# Changes to a nanobody against streptococcal phosphoglycerate mutase

The target is phosphoglycerate mutase from *Streptococcus*, or possibly one domain of it.

Target sequence: MHINNKVWFIRFEPNFQGDKKTILYNKSSGELYEVSEIYFHFLESIRNKKSCQDALKQRYNTENIDIEKIIQQIKGNLLNLGVILND

Starting nanobody, numbered sequentially along the chain: EVQLVESGGGLVKPGGSLRLSCAASGFTLSNYIMAWFRQAPGKEREFVSAILRSGATVYADSVKGRFTISRDNAKNSLYLQMNSLRAEDTAVYYCAAVDRPPDGGFRMTYGVWGQGTLVTVSS

A model of the two together, with the target as the first chain:
């Protein structure tokens, strides 16, 4: 998987009003999404060719959370939008 | 009542410059993602540029390096500095404010639009 940087601008917005947000901005259409911080860390793991399971487990307490289900949901959403593409 | 009012459009020769203004009333502009769009006759509206709440900027590839988006929080105004203008930049230019969707979904919407200001680039 790789990030579609030709079409999508991706920005982590730090600490806006106590919230951390990820902006996904389509530079061709002007369409945009405001998603949670976890999307940024997922996308960084793809950019750096790292395990996204390991990256998320290092940042969040996953004791009572099905992290793989969350990863598949994030991946599915980003693939559907075209923010990430299969190789 | 919330309003956006564009100004600064006009006739300019190729290679020239114009500065568009967008005055906001009824809300604080810096609390919103702000964008410029344009629509040429017979064409669909297209994205030009945006400025995020943090001040980070986004540009369509066709204008990057020639156009500069900015805002002045004291004047509650958005600007578009357009340099090296070309005939294909001829369009009505609109400013817009991004708002949350009414259903609470992820997709943001452009909830407030100005009336537009015409830019004509012609010899």
């Amino acid at each position: 998987m790789h990030i579609n940087n030709k079409v999508w601008f991706i920005r982590f917005e730090p600490n806006f009003q106590g919230d951390k947000k990820t902006i996904l901005y389509n530079k061709s259409s002007g369409e945009l999404y405001e998603v949670s911080e976890i999307y940024f860390h997922f996308l960084e793991s793809i950019r750096n060719k790292k395990s996204c399971q390991d990256a998320l487990k290092q940042r969040y307490n996953t004791e009572n959370i099905d992290i793989e289900k969350i990863i598949q949901q994030i991946k599915g959403n980003l693939l559907n939008l075209g923010v990430i593409l299969n190789d | 009542e919330v309003q956006l009012v564009e100004s600064g459009g006009g006739l300019v020769k190729p290679g020239g410059s114009l500065r568009l203004s967008c005055a906001a009333s009824g809300f604080t502009l810096s609390n919103y993602i702000m964008a410029w769009f344009r629509q040429a006759p017979g064409k669909e509206r297209e994205f030009v540029s945006a400025i995020l709440r943090s001040g980070a900027t986004v540009y369509a590839d066709s204008v990057k390096g020639r156009f500069t988006i900015s805002r002045d929080n004291a004047k509650n105004s958005l600007y578009l500095q357009m340099n090296s203008l070309r005939a294909e930049d001829t369009a009505v230019y609109y400013c817009a404010a991004v708002d949350r969707p009414p259903d609470g979904g992820f997709r943001m919407t452009y909830g407030v639009w100005g009336q537009g200001t015409l830019v004509t680039v012609s010899s």

All structures and binding outcomes here are computed predictions, not measurements.

## Valine 58 to arginine and arginine 107 to tyrosine

The binder's Val58, in CDR2, rests against target Phe9, Tyr25 and Lys27. Its Arg107, in CDR3, touches target Tyr33 and forms a salt bridge with Glu31. For this binder, arginine at 58 with tyrosine at 107 is predicted to hinder binding severely.

No reliable pose emerges. Crowding at 58 or the loss of the salt bridge could be responsible, and the start remains the running best.

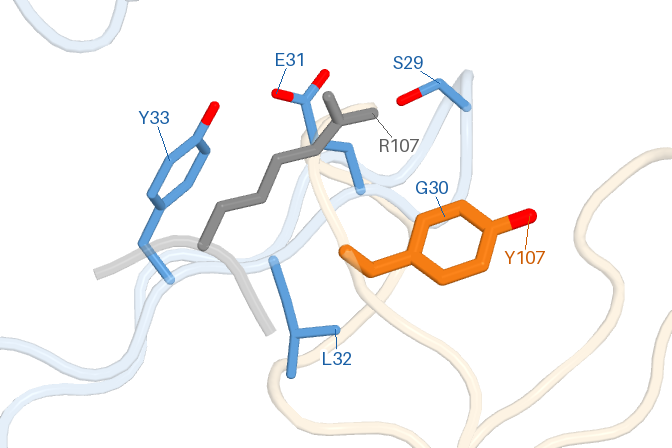
Arginine 107 (gray) to tyrosine (orange), overlaid on the earlier pose, with target Glu31, Leu32 and Tyr33 (blue). Here and below, any dashes link polar atoms that lie close in one sampled model; a bond that most other predictions lack is treated as absent in the text.

## Leucine 52 to tyrosine and valine 58 to glutamate

Leu52 in CDR2 lies against target Arg11, Ile23 and Tyr25, sharing Tyr25 with the binder's Val58. If these become tyrosine and glutamate respectively, the binder is expected to bind far worse.

The binder cannot be placed with confidence. Added bulk at 52 and a charge beside aromatic rings at 58 are both plausible causes.

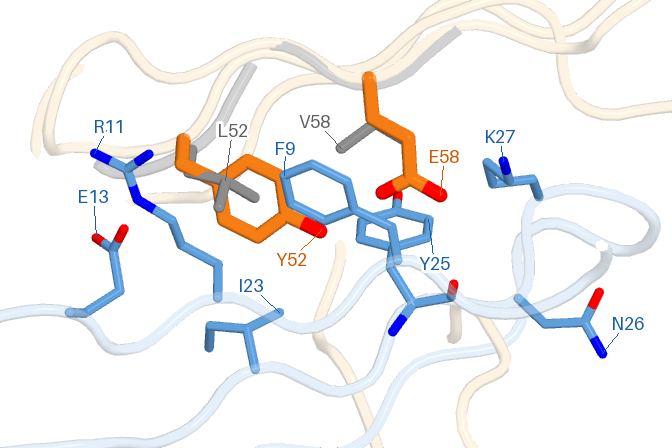
Leucine 52 to tyrosine and valine 58 to glutamate, overlaid on the earlier pose, with target Phe9, Arg11, Ile23 and Tyr25.

## Tyrosine 110 to histidine

Tyr110 in CDR3 touches target Gly30 and Leu32, and hydrogen-bonds to Tyr25 and the Gly30 backbone. With histidine here, predicted binding is greatly impaired.

The modelled complex is uncertain. Histidine can form hydrogen bonds, but it is probably too short to reach the partners of the tyrosine.

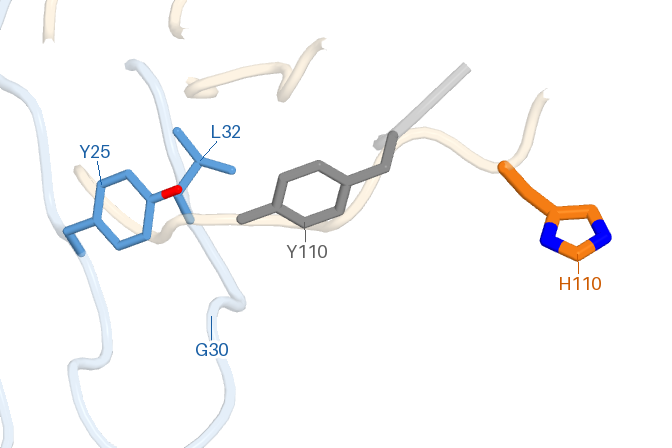
Tyrosine 110 to histidine, overlaid on the earlier pose, with target Tyr25, Gly30 and Leu32.

## Methionine 108 to valine

Met108 in CDR3 lies along Leu32, Tyr33 and Glu34 of a target strand, with a backbone hydrogen bond to Leu32. Valine at this position likely makes a much poorer binder than the running best, according to the prediction.

No dependable pose results. Valine is shorter and branches next to the backbone, so it may leave a gap or disturb the pairing with the strand.

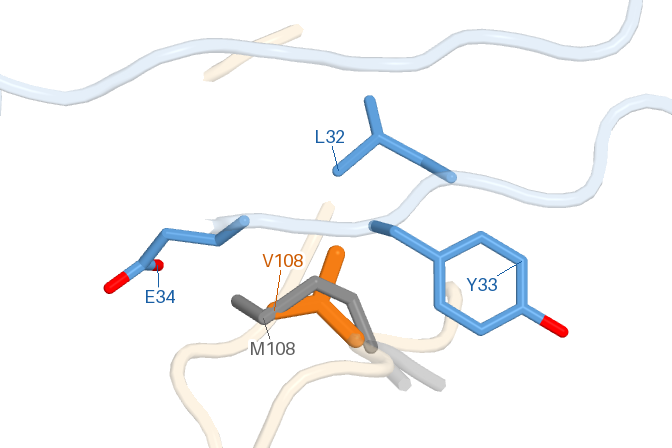
Methionine 108 to valine, with target Leu32, Tyr33 and Glu34.

## Phenylalanine 106 to proline and methionine 108 to leucine

Phe106 in CDR3 touches target Val35 and pairs its backbone with that of Glu34, on the strand that binder Met108 also contacts. Introducing proline at 106 and leucine at 108 raises the binder's predicted affinity, and this design becomes the running best.

The backbone bonds survive. Pro106 meets target Tyr33, while Leu108 touches Leu32 and Glu34. Leucine may supply the reach that valine lacks with less flexibility than methionine, but neither change can be credited alone.

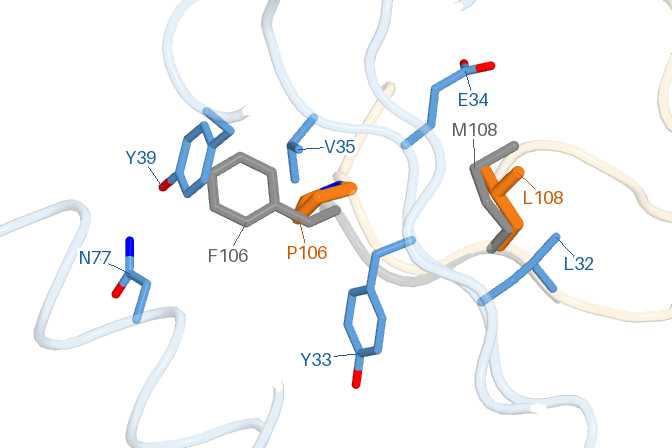
Phenylalanine 106 to proline and methionine 108 to leucine, with target Leu32 through Val35.

## Arginine 53 to proline and proline 106 to phenylalanine

Arg53 in CDR2 touches target Phe16 and forms a salt bridge with Glu34, while binder Pro106 sits against target Tyr33. The binder with proline at 53 and phenylalanine restored at 106 is expected to bind more avidly than the running best, and takes its place.

Pro53 keeps the Phe16 contact without the salt bridge, and Phe106 touches target Tyr33 and Val35. Ile33 in CDR1 gains contacts with target Phe16, Ile23 and Tyr25. Closer nonpolar packing may outweigh the lost charge pair, although the share of each change is unknown.

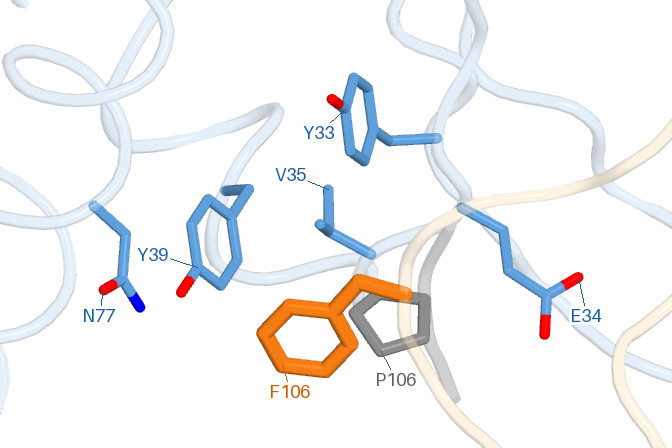
Proline 106 to phenylalanine, with target Tyr33, Glu34 and Val35.

## Valine 58 to phenylalanine

This design places an aromatic ring where the binder's Val58 meets target Phe9, Tyr25 and Lys27. The change is predicted to hinder binding strongly.

The binder has no trustworthy placement. Both side chains are nonpolar, so size or shape is the likely problem.

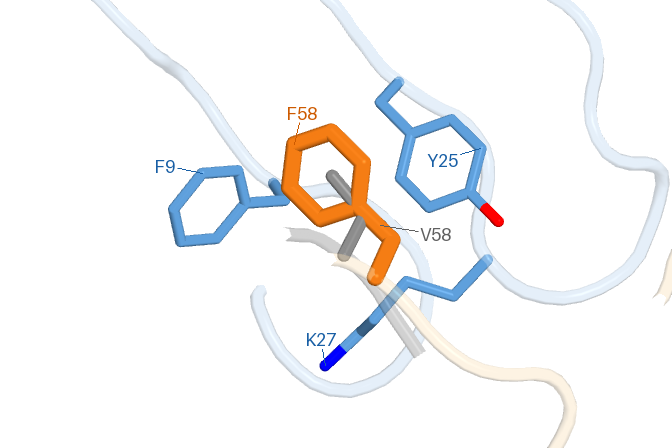
Valine 58 to phenylalanine, with target Phe9, Tyr25 and Lys27.

## Serine 54 to arginine

Ser54 in CDR2 hydrogen-bonds to target Glu13 through both backbone and side chain. If it becomes arginine, the binder is predicted to bind far worse.

Arg54 lies against target Glu13 and Pro14, but the hydrogen bonds vanish and no salt bridge replaces them. Binder Arg100 also trades packing against target Glu34 for a hydrogen bond to Gln17. A small, well-placed hydroxyl seems to suit Glu13 better than a long side chain of opposite charge.

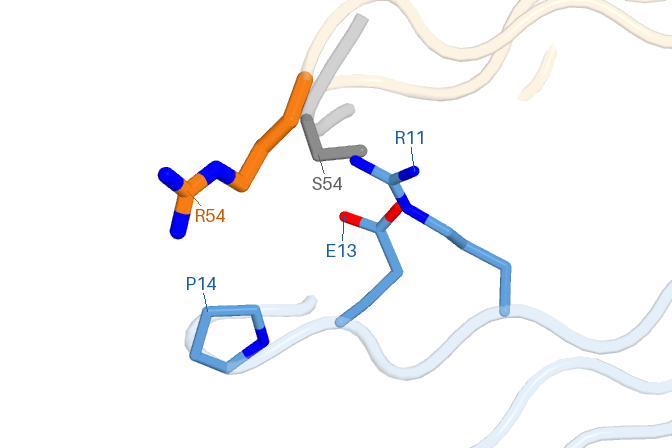
Serine 54 to arginine, with target Arg11, Glu13 and Pro14.

## Proline 53 to lysine and valine 58 to histidine

In CDR2, Pro53 rests on target Phe16, and Val58 on Phe9, Tyr25 and Lys27. With lysine at 53 and histidine at 58, computed binding is badly impaired.

No convincing complex forms. The histidine ring may crowd its site, and lysine may loosen the loop, but their effects cannot be separated.

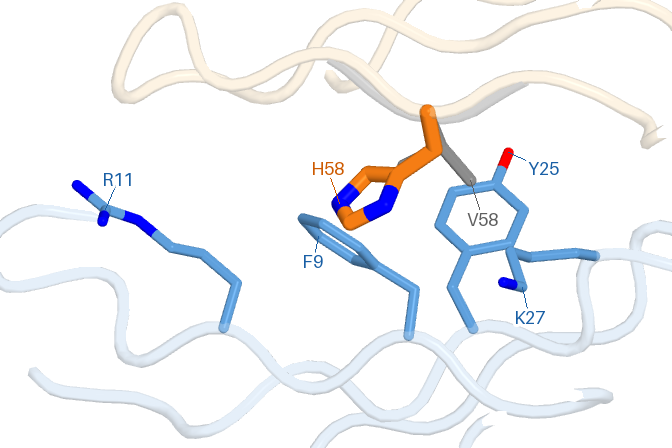
Valine 58 to histidine, overlaid on the earlier pose, with target Phe9, Tyr25 and Lys27.

## Alanine 56 to glutamate

Ala56 in CDR2 touches target Arg11. With glutamate in its place, the prediction is a far poorer binder than the running best.

Glu56 keeps the contact and adds a salt bridge to Arg11, so the contacts do not explain the result. The cost of stripping water from the carboxylate, or repulsion from nearby target Glu13, might contribute.

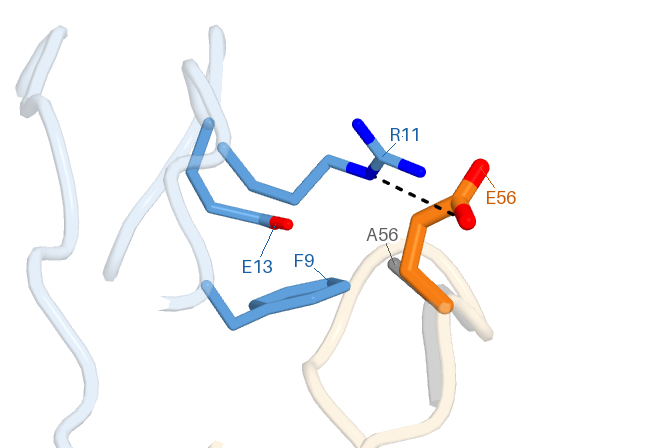
Alanine 56 to glutamate, with target Phe9, Arg11 and Glu13.

## Leucine 108 to valine

In the running best, Leu108 touches target Phe16, Leu32, Tyr33 and Glu34, and bonds to the Leu32 backbone. Introducing valine sharply lowers predicted affinity.

The pose is unreliable, as it is when valine replaces methionine. Together these designs suggest that the position needs a longer nonpolar side chain.

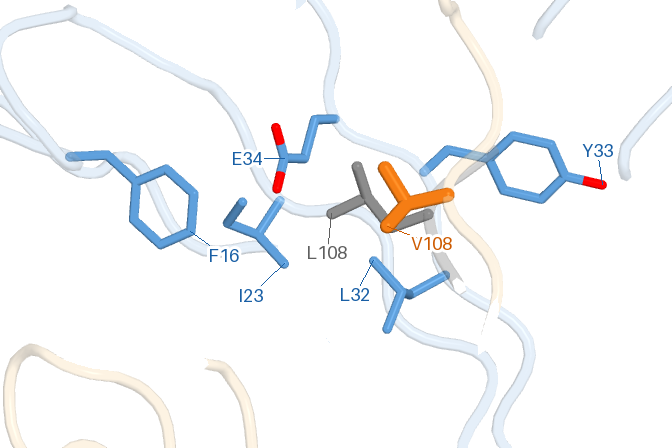
Leucine 108 to valine, with target Phe16, Leu32, Tyr33 and Glu34.

## Leucine 52 to tyrosine

The binder's Leu52 now sits among target Arg11, Glu13, Ile23 and Tyr25. With tyrosine here as the only change, the binder is expected to bind far less avidly than the running best.

No clear binding mode emerges. Tyrosine is thus damaging even without glutamate at 58, probably because its ring does not fit the space that leucine fills.

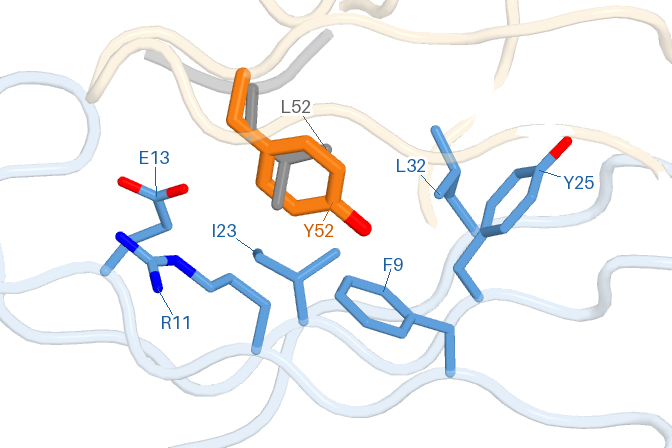
Leucine 52 to tyrosine, with target Arg11, Glu13, Ile23 and Tyr25.

## Phenylalanine 106 to lysine

The binder's Phe106 contacts target Tyr33 and Val35 and bonds to the Glu34 backbone. For this binder, lysine at 106 is predicted to help binding, and the change joins the running best.

Lys106 retains only the backbone bond, and binder Arg100 loses its packing against target Glu34, so the contacts do not account for the gain. Phenylalanine, proline and lysine all keep that bond, which suggests that the backbone matters more here than ring packing.

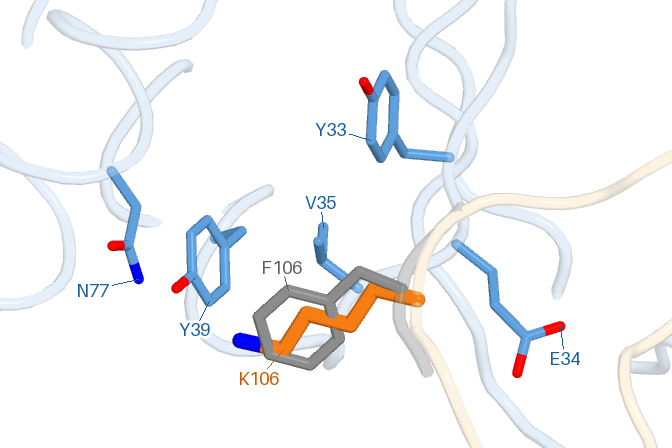
Phenylalanine 106 to lysine, with target Tyr33, Glu34 and Val35.

## Arginine 100 to histidine

Arg100 in CDR3 forms salt bridges with target Asp19 and Glu34, touches Phe16 and hydrogen-bonds to its backbone. It also lies near the like charge of target Lys21. If histidine replaces it, the binder is predicted to bind much worse.

His100 touches and hydrogen-bonds to Glu34 alone. Binder Ser54 gains a bond to target Arg11, while binder Asn31 loses its bond to Gln17. Shorter and mostly neutral, histidine probably cannot span the acidic residues as arginine does.

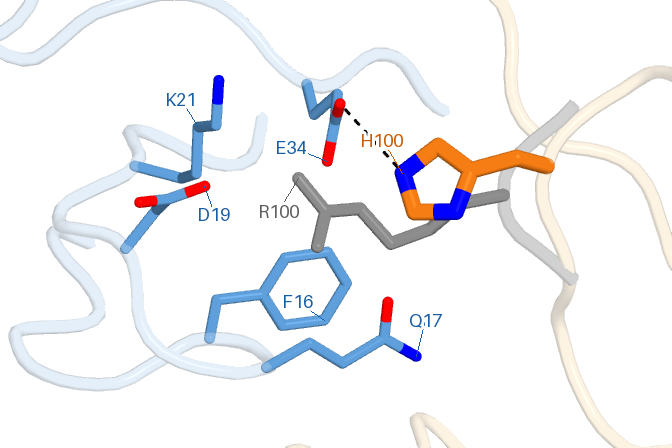
Arginine 100 to histidine, with target Phe16, Asp19, Lys21 and Glu34.

## Proline 53 to glutamine

The binder's Pro53 touches target Phe16. Under a change to glutamine, modelled binding is greatly impaired.

Gln53 still meets Phe16, and binder Arg100 gains contact with target Gln17. However, binder Ile33 leaves target Ile23, Ser54 loses its backbone bond to target Glu13, and Arg100 loses its bond to target Phe16. Proline's rigidity may hold the loop in a shape that supports the surrounding contacts.

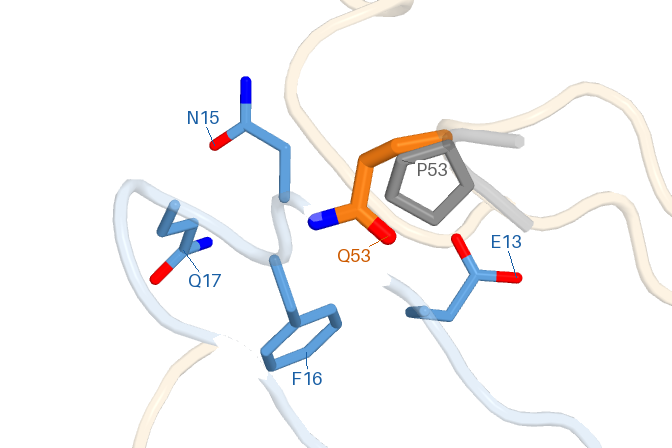
Proline 53 to glutamine, with target Glu13, Phe16 and Gln17.

## Valine 58 to leucine

Leucine adds a single carbon to the binder's Val58, which contacts target Phe9, Tyr25 and Lys27. The predicted result is a much poorer binder than the running best.

Leu58 keeps Phe9 and Tyr25 but loses Lys27. Such a large penalty for a conservative change suggests that the site favors valine's compact shape.

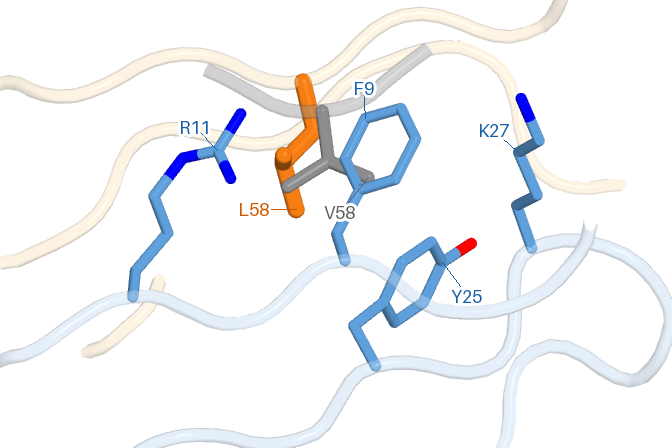
Valine 58 to leucine, with target Phe9, Tyr25 and Lys27.

## Valine 58 to tyrosine and tyrosine 110 to leucine

The binder's Val58 and Tyr110 both engage target Tyr25, and Tyr110 also touches Leu32 and bonds to the Gly30 backbone. Introducing tyrosine at 58 and leucine at 110 steeply lowers computed affinity.

The binder's position is left uncertain. Either change could be responsible, since the first adds bulk at a sensitive site and the second removes a hydrogen-bonding hydroxyl.

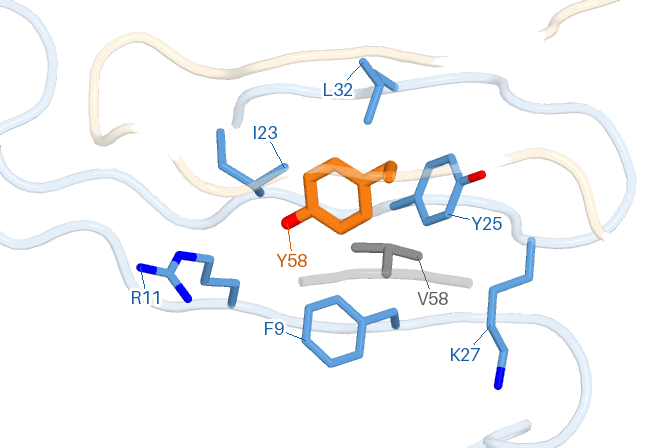
Valine 58 to tyrosine, with target Phe9, Tyr25 and Lys27.

## Arginine 53 to proline, phenylalanine 106 to lysine and methionine 108 to leucine

The overall best design carries these three changes and is predicted to bind far better than the start, with a confidently modelled interface.

Final sequence: EVQLVESGGGLVKPGGSLRLSCAASGFTLSNYIMAWFRQAPGKEREFVSAILPSGATVYADSVKGRFTISRDNAKNSLYLQMNSLRAEDTAVYYCAAVDRPPDGGKRLTYGVWGQGTLVTVSS

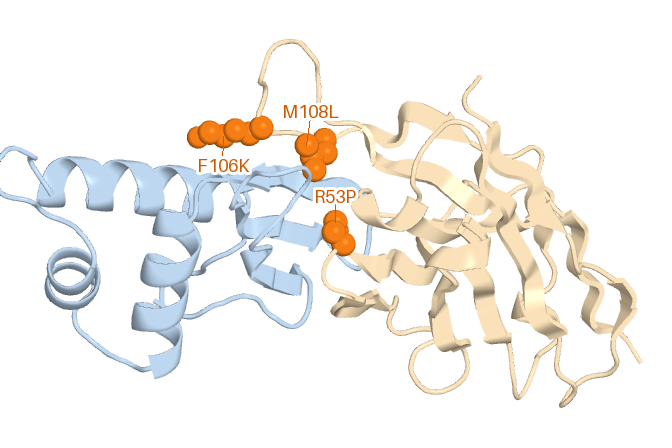
The whole final complex, with the target pale blue, the binder pale orange and the side chains that differ from the start as orange spheres.

The predictions favor a binder that covers the target's Phe16, Ile23, Tyr25 and Leu32 with closely fitting nonpolar groups. Binder Ile33, Phe47, Ala50 and Val98 contribute, though they are not varied here. In CDR2, the preferred residues are leucine at 52, rigid proline at 53, serine at 54 to bond with target Glu13, small alanine at 56 and compact valine at 58.

In CDR3, the predictions favor backbone pairing with the target strand at 106 and 108, with lysine at the former and a nonpolar side chain of leucine's reach at the latter. They also favor arginine at 100, bridging target Asp19 and Glu34, and tyrosine at 110. Arg107 pairs with target Glu31, but is never changed alone.

The changes to avoid, on these predictions, are added bulk at 52, 54 or 58, glutamine at 53, glutamate at 56, and shorter side chains at 100, 108 or 110. Across these models, preserving fit and hydrogen bonds appears to count for more than adding a complementary charge.